# Side-chain preferences of a minibinder against a UPF0033 domain-containing protein

The target was a UPF0033 domain-containing protein from Planctomycetota, or possibly one domain of it: MTQEMTVDARGLACPIPVIRVRKALESISQGRVVVLVDEQVSVENVSRLARYLHCSHQCTACEGGFRIVIEKPGSGGEGP

The starting design was a minibinder of 77 residues: SRMRRIVRLVRREAERETDPRIREALYDAADVFHEVPLSDDQLRRIAAKRPGLSPNDPDALAEFFIRLHVDWARANQ

Co-folded model of the target and the binder:
């Protein structure tokens, strides 16, 4: 089953948001993690983490901060 | 580098911590600092928000990060 989690890290000082995101990504085998942050440095750190873990990500500005969607690819999938 | 020293200091504090929730939080922080280290520019921006914190003092930075994660871990009980 593909999982989706939300990490609301608004109001948390760097580097706590990226650490929470790392834990969320560890807890799923594949799926989506939606991240809410309110500091640019947190966006930078979350983006670098996603690249380090070979996940795609997209960041959108929203009311009160930033929304980052991270897609973790499946590792155990065979072809069709 | 400053981040390598910070990682060592945070891990050492985690090793000495007796509360398993706080110990886990400190190890998690150190692991992330190791995987995706903060840049010099990021350290400057973090320090700029905190009066008296120098981005060139890794011992003070490590103390700040340790306290931040201990406070966060305690708040999340």
């Amino acid at each position: 089953m593909t999982q989706e989690m939300t990490v609301d890290a608004r109001g948390l000082a760097c580097p706590i948001p990226v650490i929470r995101v790392r834990k969320a990504l560890e807890s799923i085998s594949q799926g989506r993690v939606v991240v809410l942050v309110d500091e640019q440095v947190s966006v930078e750190n979350v983006s670098r983490l996603a690249r380090y873990l070979h996940c795609s990500h997209q960041c959108t500005a929203c009311e009160g901060g930033f929304r980052i969607v991270i897609e973790k690819p499946g590792s155990g999938g065979e072809g069709p | 580098s400053r981040m390598r020293r910070i990682v060592r200091l945070v891990r050492r504090e985690a090793e000495r911590e007796t509360d398993p929730r706080i110990r886990e939080a400190l190890y998690d922080a150190a692991d992330v600092f190791h995987e995706v280290p903060l840049s010099d520019d990021q350290l400057r921006r973090i320090a700029a928000k905190r009066p008296g914190l120098s981005p060139n003092d890794p011992d003070a930075l490590a103390e700040f990060f340790i306290r931040l994660h201990v406070d966060w871990a305690r708040a999340n009980q």

The site centered on a target loop, Leu12 to Pro15, and the hydrophobic helical residues Ile16, Val18 and Ile19 that followed it. Arg20, Arg22 and Lys23 formed a basic flank, while a second stretch of the target presented Glu39, Val41, Glu44, Asn45, Arg48, Leu49 and Tyr52. The binder met this surface with helices 2, 3 and 4 and the loop after helix 2.

All structures and binding effects were model predictions, and experiments might show otherwise. Each candidate was made from, and compared with, the best design up to that point, termed the parent.

## Helix 4 at the hydrophobic patch

The predicted effect of His69→Asn on binding was favorable. On binder helix 4, histidine had rested against target Pro15, Ile16 and Ile19, whereas the smaller asparagine only grazed them. Elsewhere, binder Leu38 gained contact with target Cys14 and binder Arg45 with target Val41, although some packing against target Arg22, Lys23 and Tyr52 was lost. Removing a rigid, polar ring may have let the binder settle more comfortably on the patch. The edit was carried forward.

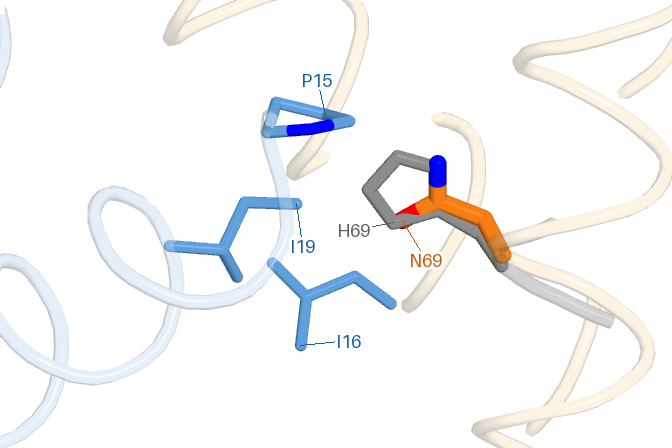
His69→Asn, with the old side chain in gray, the new one in orange, and target Pro15, Ile16 and Ile19 in blue. In every panel, a dashed line is a polar contact in that particular model; some don't hold up in repeat predictions, and the text doesn't count them.

## The end of helix 2 and the adjoining loop

With Asp31→Tyr, the complex was expected to be about as stable as before. Both side chains at this helix 2 position made only marginal contact with target Arg22, so the aromatic ring apparently found little surface to bury. The parent was retained.

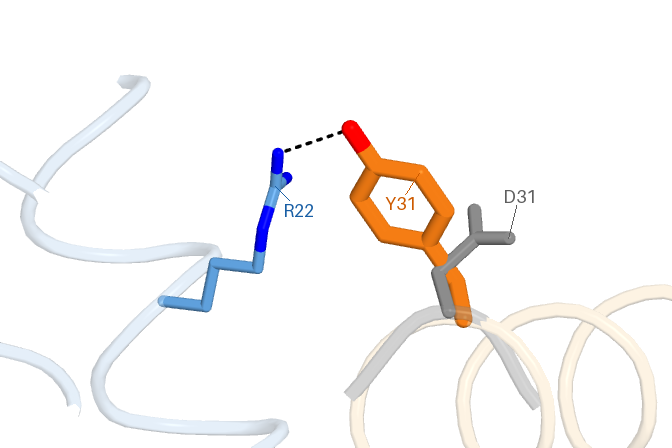
Asp31→Tyr beside target Arg22.

As for Val36→Arg, the binder was predicted to bind far worse. In the binder loop, valine had packed against target Arg48 and Leu49 while its backbone hydrogen-bonded to Arg48. Arginine still touched Arg48, but lost the hydrogen bond and the Leu49 contact, and brought like charges together. The pose shifted, and the salt bridges from binder Glu24 and Asp28 to target Lys23 disappeared. Repulsion and added bulk were the likely causes, and the edit was discarded.

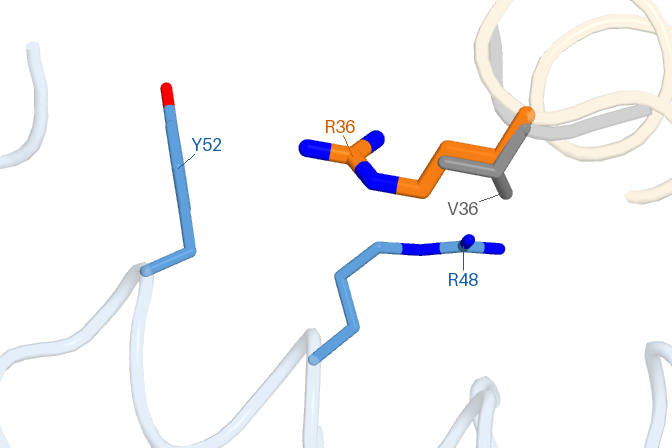
Val36→Arg near target Arg48 and Tyr52, with the old binder superimposed on the new pose.

The modelled complex with the Glu35→Gln variant was about as tight as the parent's. At the end of helix 2, a salt bridge to target Arg22 became a hydrogen bond, and packing against target Tyr52 persisted. The negative charge thus seemed dispensable, but the parent stayed unchanged.

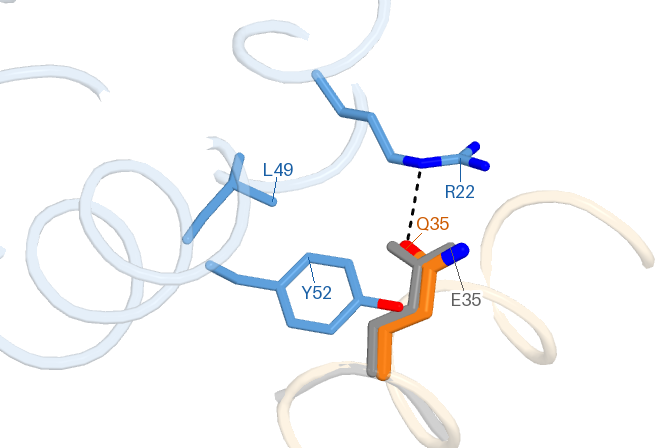
Glu35→Gln with target Arg22, Leu49 and Tyr52.

For Glu35→Tyr, computed affinity roughly matched that of the parent. Tyrosine lay against target Tyr52 and gave up the interaction with target Arg22. Either aromatic packing compensated for the salt bridge, or that bridge had contributed little. The edit was not adopted.

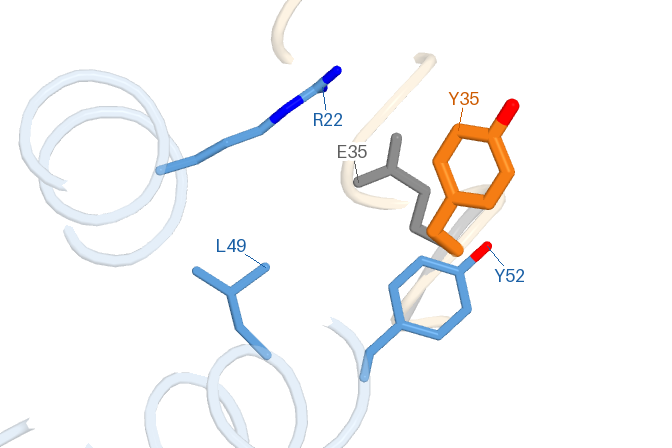
Glu35→Tyr with target Arg22, Leu49 and Tyr52.

## Around the target loop

Leu68→Val had a favorable predicted effect on binding. In the parent, this helix 4 leucine contacted target Ala13, while valine engaged both Ala13 and Ile16. Binder Asn69 also closed onto target Pro15, though binder Gln42 lost its packing against target Val41. A shorter side chain, branched near the backbone, may have fitted more snugly against the target loop. This candidate became the parent.

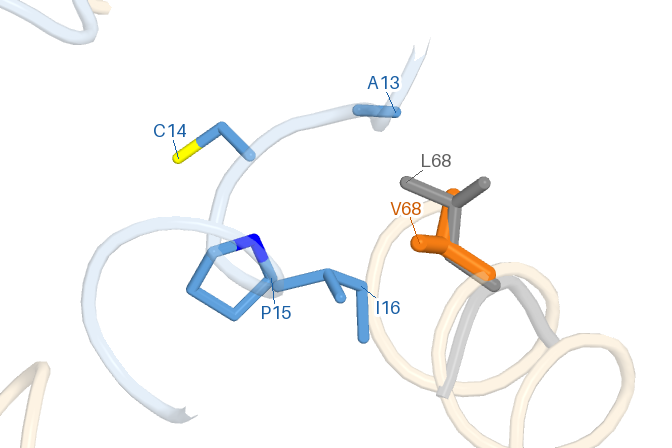
Leu68→Val against target Ala13, Cys14, Pro15 and Ile16.

When the binder acquired Ala29→Phe, the modelled stability of the complex hardly changed. Alanine on helix 2 had scarcely reached target Pro15 and Ile19, and phenylalanine packed against both. Binder Val32 and Phe33 also gained contacts, but binder Asp28, Arg45 and Phe65 lost some. The ring seemed to redistribute packing without improving it, and it was not kept.

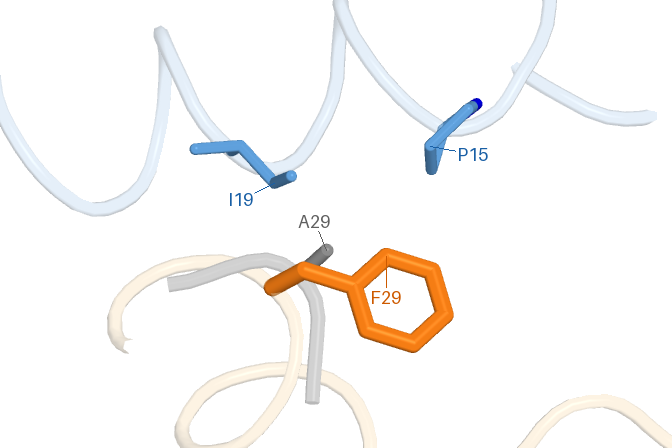
Ala29→Phe facing target Pro15 and Ile19.

With Phe33→Met, predicted binding ended up far weaker. The helix 2 phenylalanine had lain against target Pro15, which methionine merely brushed. Binder Asn69 also lost contact with that proline, although binder Phe65 gained it. Aromatic faces pack well against proline rings, and a flexible thioether chain probably could not supply the same flat surface. Phenylalanine was retained.

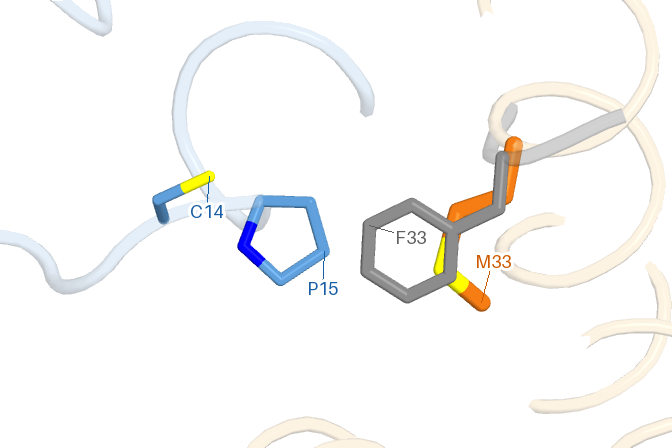
Phe33→Met beside target Cys14 and Pro15.

The Leu38→Gln variant was predicted to hold the target about as tightly as the parent did. This binder loop position exchanged nonpolar contact with target Cys14 for a hydrogen bond to target Asn45. The trade appeared even, as might suit a position between hydrophobic and polar surfaces, and leucine stayed.

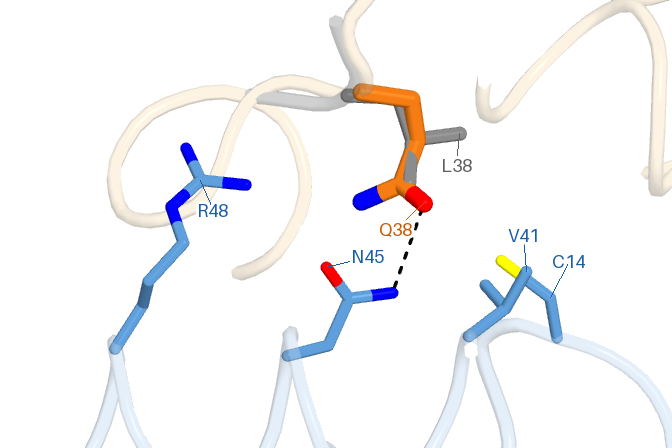
Leu38→Gln among target Cys14, Val41, Asn45 and Arg48.

## Helices 2 and 4 across the central patch

Val32→Leu lowered computed affinity sharply. Valine on helix 2 had spanned target Val18 and Ile19, but leucine kept only Val18, and binder Asp28 also lost touch with Ile19. Since both side chains are hydrophobic, the penalty probably arose from shape, with the longer leucine fitting poorly against the target helix. The edit was rejected.

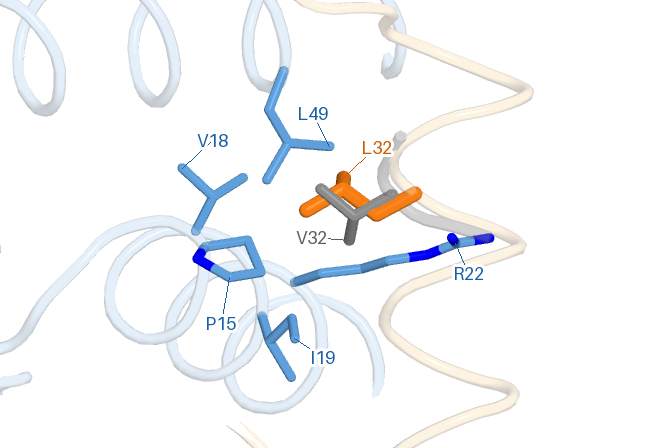
Val32→Leu amid target Pro15, Val18, Ile19, Arg22 and Leu49.

The predicted effect of Trp72→Ile was strongly unfavorable. From helix 4, the broad indole had covered target Leu12, Ile16 and Arg20, whereas isoleucine reached only Ile16. Tryptophan can lie against both aliphatic groups and an arginine side chain, and the smaller replacement presumably left much of that surface exposed. The parent kept its tryptophan.

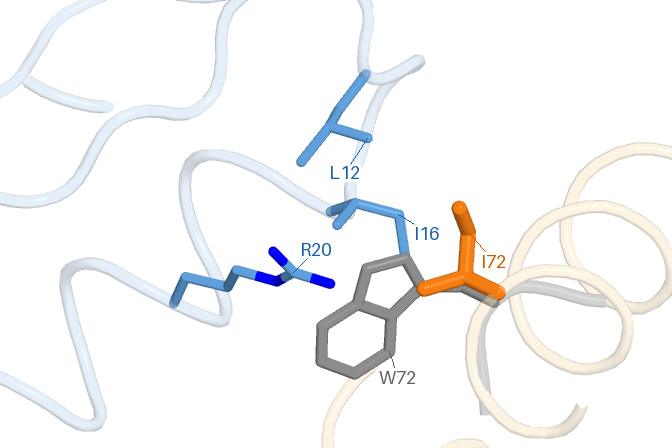
Trp72→Ile opposite target Leu12, Ile16 and Arg20.

Given Asn69→Ile, the complex was expected to remain about as stable as the parent's. Isoleucine contacted target Pro15 just as asparagine had, suggesting that the amide had no essential polar role and that extra hydrophobicity offered little. Asparagine remained in place.

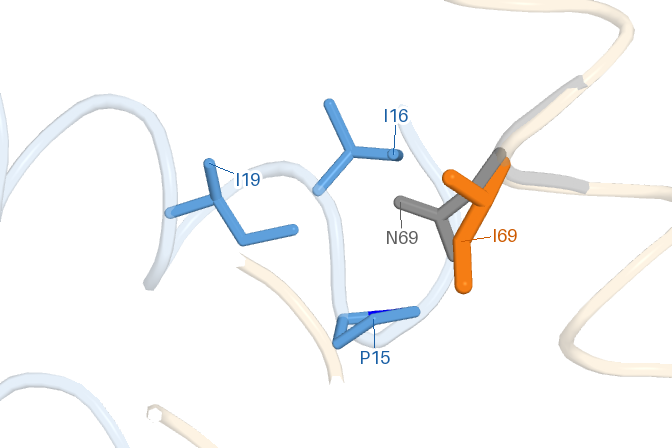
Asn69→Ile near target Pro15, Ile16 and Ile19.

As for Phe65→Tyr, modelled binding was far worse. Either ring on helix 4 touched target Cys14, but with tyrosine present, binder Ile46 lost its own contact with that cysteine. The added hydroxyl may have crowded the junction or been buried without a partner, although the modest contact changes did not fully explain so large an effect. The edit was dropped.

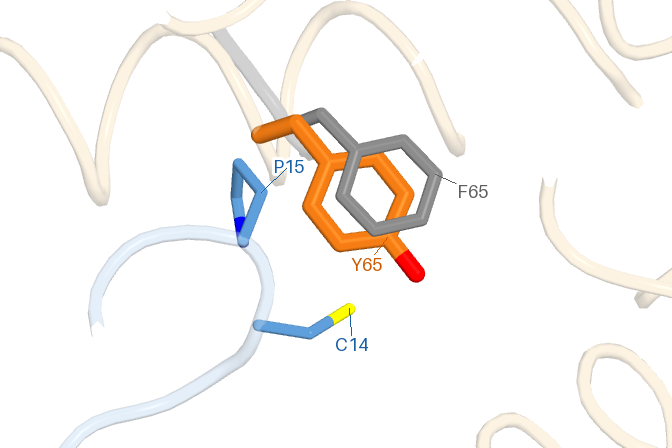
Phe65→Tyr beside target Cys14 and Pro15.

## The binder loop and helix 3 along the polar flank

The complex with the Pro37→Asp variant was predicted to be much looser than the parent's. The backbone hydrogen bond from this loop position to target Arg48 survived, but aspartate formed no salt bridge with it, and binder Leu38 parted from target Cys14. Contacts alone gave no clear account of the large penalty. Proline restricts the backbone and may have held the loop in a shape suited to binding, and it stayed in the parent.

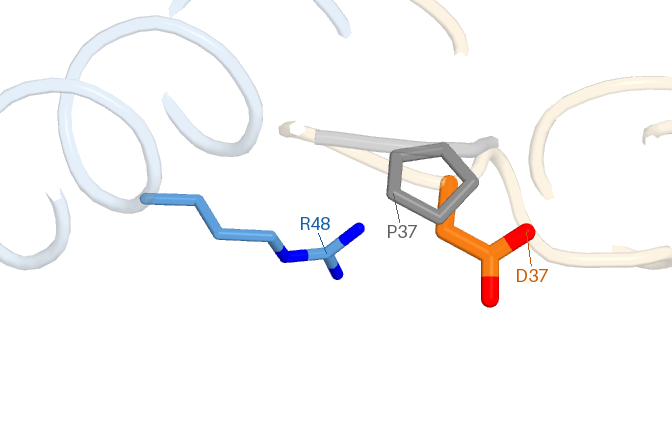
Pro37→Asp next to target Arg48.

For Arg45→Ser, computed affinity fell relative to the parent. The arginine on binder helix 3 had laid its long side chain against target Val41 and paired its charge with target Glu44. Serine lost the salt bridge and scarcely reached Val41, while binder Gln42 lost a hydrogen bond to target Arg48. Length and charge may both have mattered, and the edit was not kept.

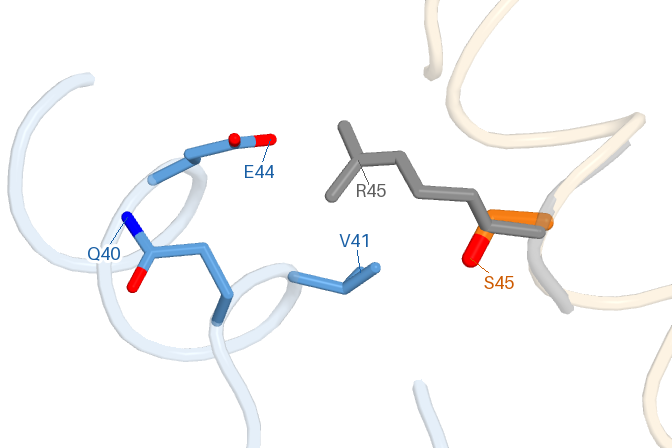
Arg45→Ser facing target Gln40, Val41 and Glu44.

## Helix 4 against the target loop

Asn69→Leu had essentially no predicted effect on binding. Leucine preserved the contact with target Pro15, and the surrounding contacts were unchanged. With asparagine, isoleucine and leucine performing alike, the earlier gain at this position seemed to reflect the removal of histidine more than any special property of its replacement. The parent was retained.

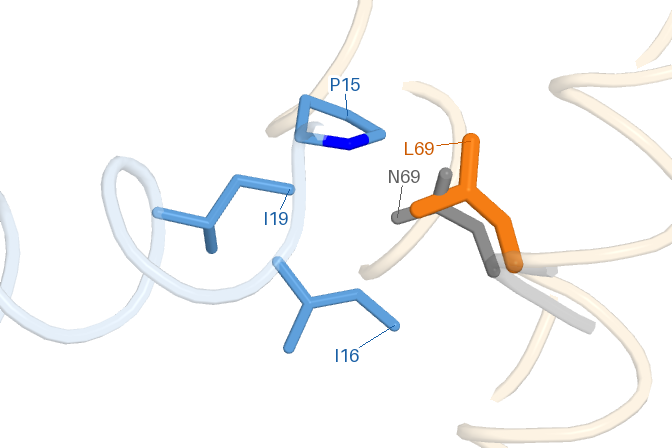
Asn69→Leu near target Pro15, Ile16 and Ile19.

With Val68→Ile, the complex was computed to be about as stable as before. Isoleucine maintained contact with target Ala13 and Ile16, although binder Arg45 and Phe65 lost some packing. Valine and isoleucine both branch at the β-carbon, unlike leucine, which suggested that branching mattered more here than size. Valine was kept.

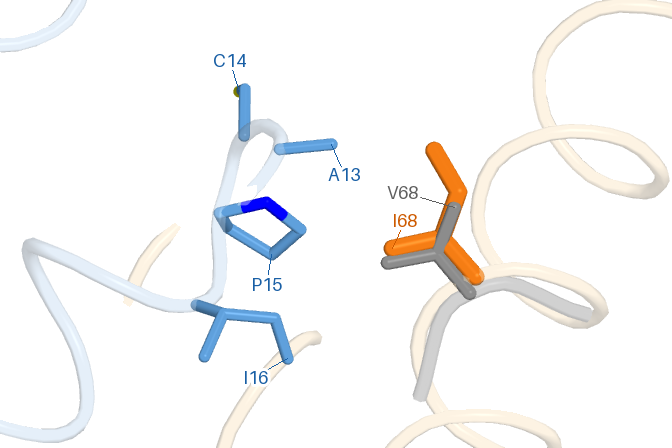
Val68→Ile against target Ala13, Cys14, Pro15 and Ile16.

In the case of Phe65→Gln, the binder was predicted to bind worse. Aromatic packing against target Cys14 gave way to a hydrogen bond with its backbone. Binder Val68 also lost contact with target Ala13, and binder Gln42 its hydrogen bond to target Arg48. Together with the tyrosine result, this implied a preference for a nonpolar side chain, with glutamine perhaps penalized less because it could flex and find a partner. The edit was set aside.

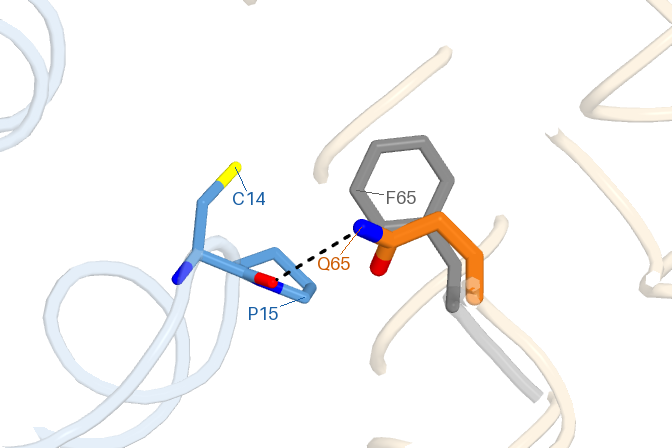
Phe65→Gln beside target Cys14 and Pro15.

## Helix 2 beside target Tyr52

Glu35→Ile raised computed affinity above that of the parent. Glutamate had touched target Arg22 and Tyr52 and formed a salt bridge with the arginine. Isoleucine kept only the Tyr52 contact, while binder Gln42 regained its packing against target Val41. Glutamine and tyrosine had removed the charge without benefit, albeit in an earlier parent, so the gain plausibly came from the fit of a compact aliphatic group against the target's ring. The edit was carried forward.

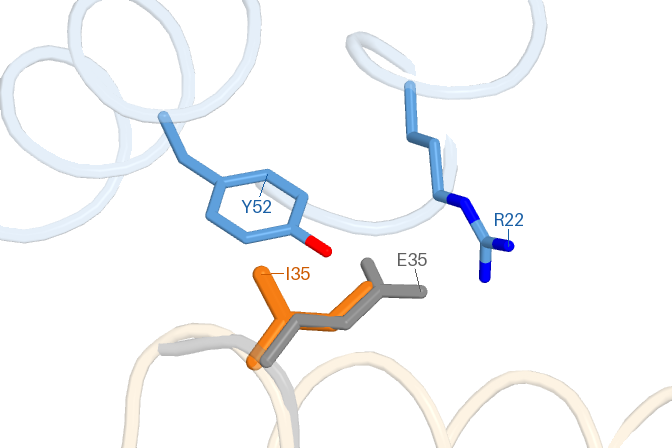
Glu35→Ile with target Arg22 and Tyr52.

## The interface as a whole

The best design combined Glu35→Ile/Leu68→Val/His69→Asn and was predicted to bind far better than the starting design, with a confidently modelled interface.

Its sequence was: SRMRRIVRLVRREAERETDPRIREALYDAADVFHIVPLSDDQLRRIAAKRPGLSPNDPDALAEFFIRVNVDWARANQ

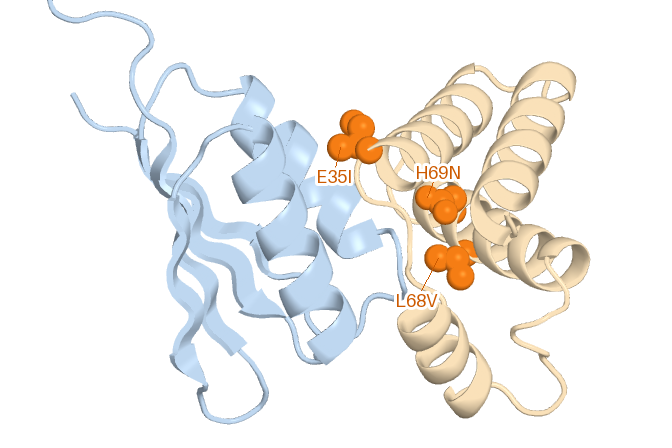
The whole final complex, with the target in pale blue, the binder in pale orange, and the side chains changed by Glu35→Ile/Leu68→Val/His69→Asn as orange spheres.

The predictions favored a closely fitted hydrophobic center. On the binder, this meant Phe33 against target Pro15, compact Val32 across target Val18 and Ile19, nonpolar Phe65 at target Cys14, and broad Trp72 over target Leu12, Ile16 and Arg20. Around these, they favored a β-branched residue at binder position 68, isoleucine at 35, and asparagine or an aliphatic residue in place of histidine at 69. Binder positions 29, 31 and 38 tolerated the replacements tried, without gain.

Along the polar flank, the models favored keeping binder Val36 and Pro37 beside target Arg48, and a long, basic side chain at binder position 45 opposite target Glu44. Salt bridges from binder Glu24 and Asp28 to target Lys23, and from binder Lys49 to target Glu39, framed the interface, though these positions were never edited. The changes to avoid, by these predictions, were a positive charge beside target Arg48, loss of the loop proline, a short side chain at binder position 45, a polar group at 65, and loss of the rings at 33 or 72. Even conservative edits such as Val32→Leu and Phe65→Tyr carried large predicted penalties, suggesting that the center of this site required a precise fit as well as hydrophobicity.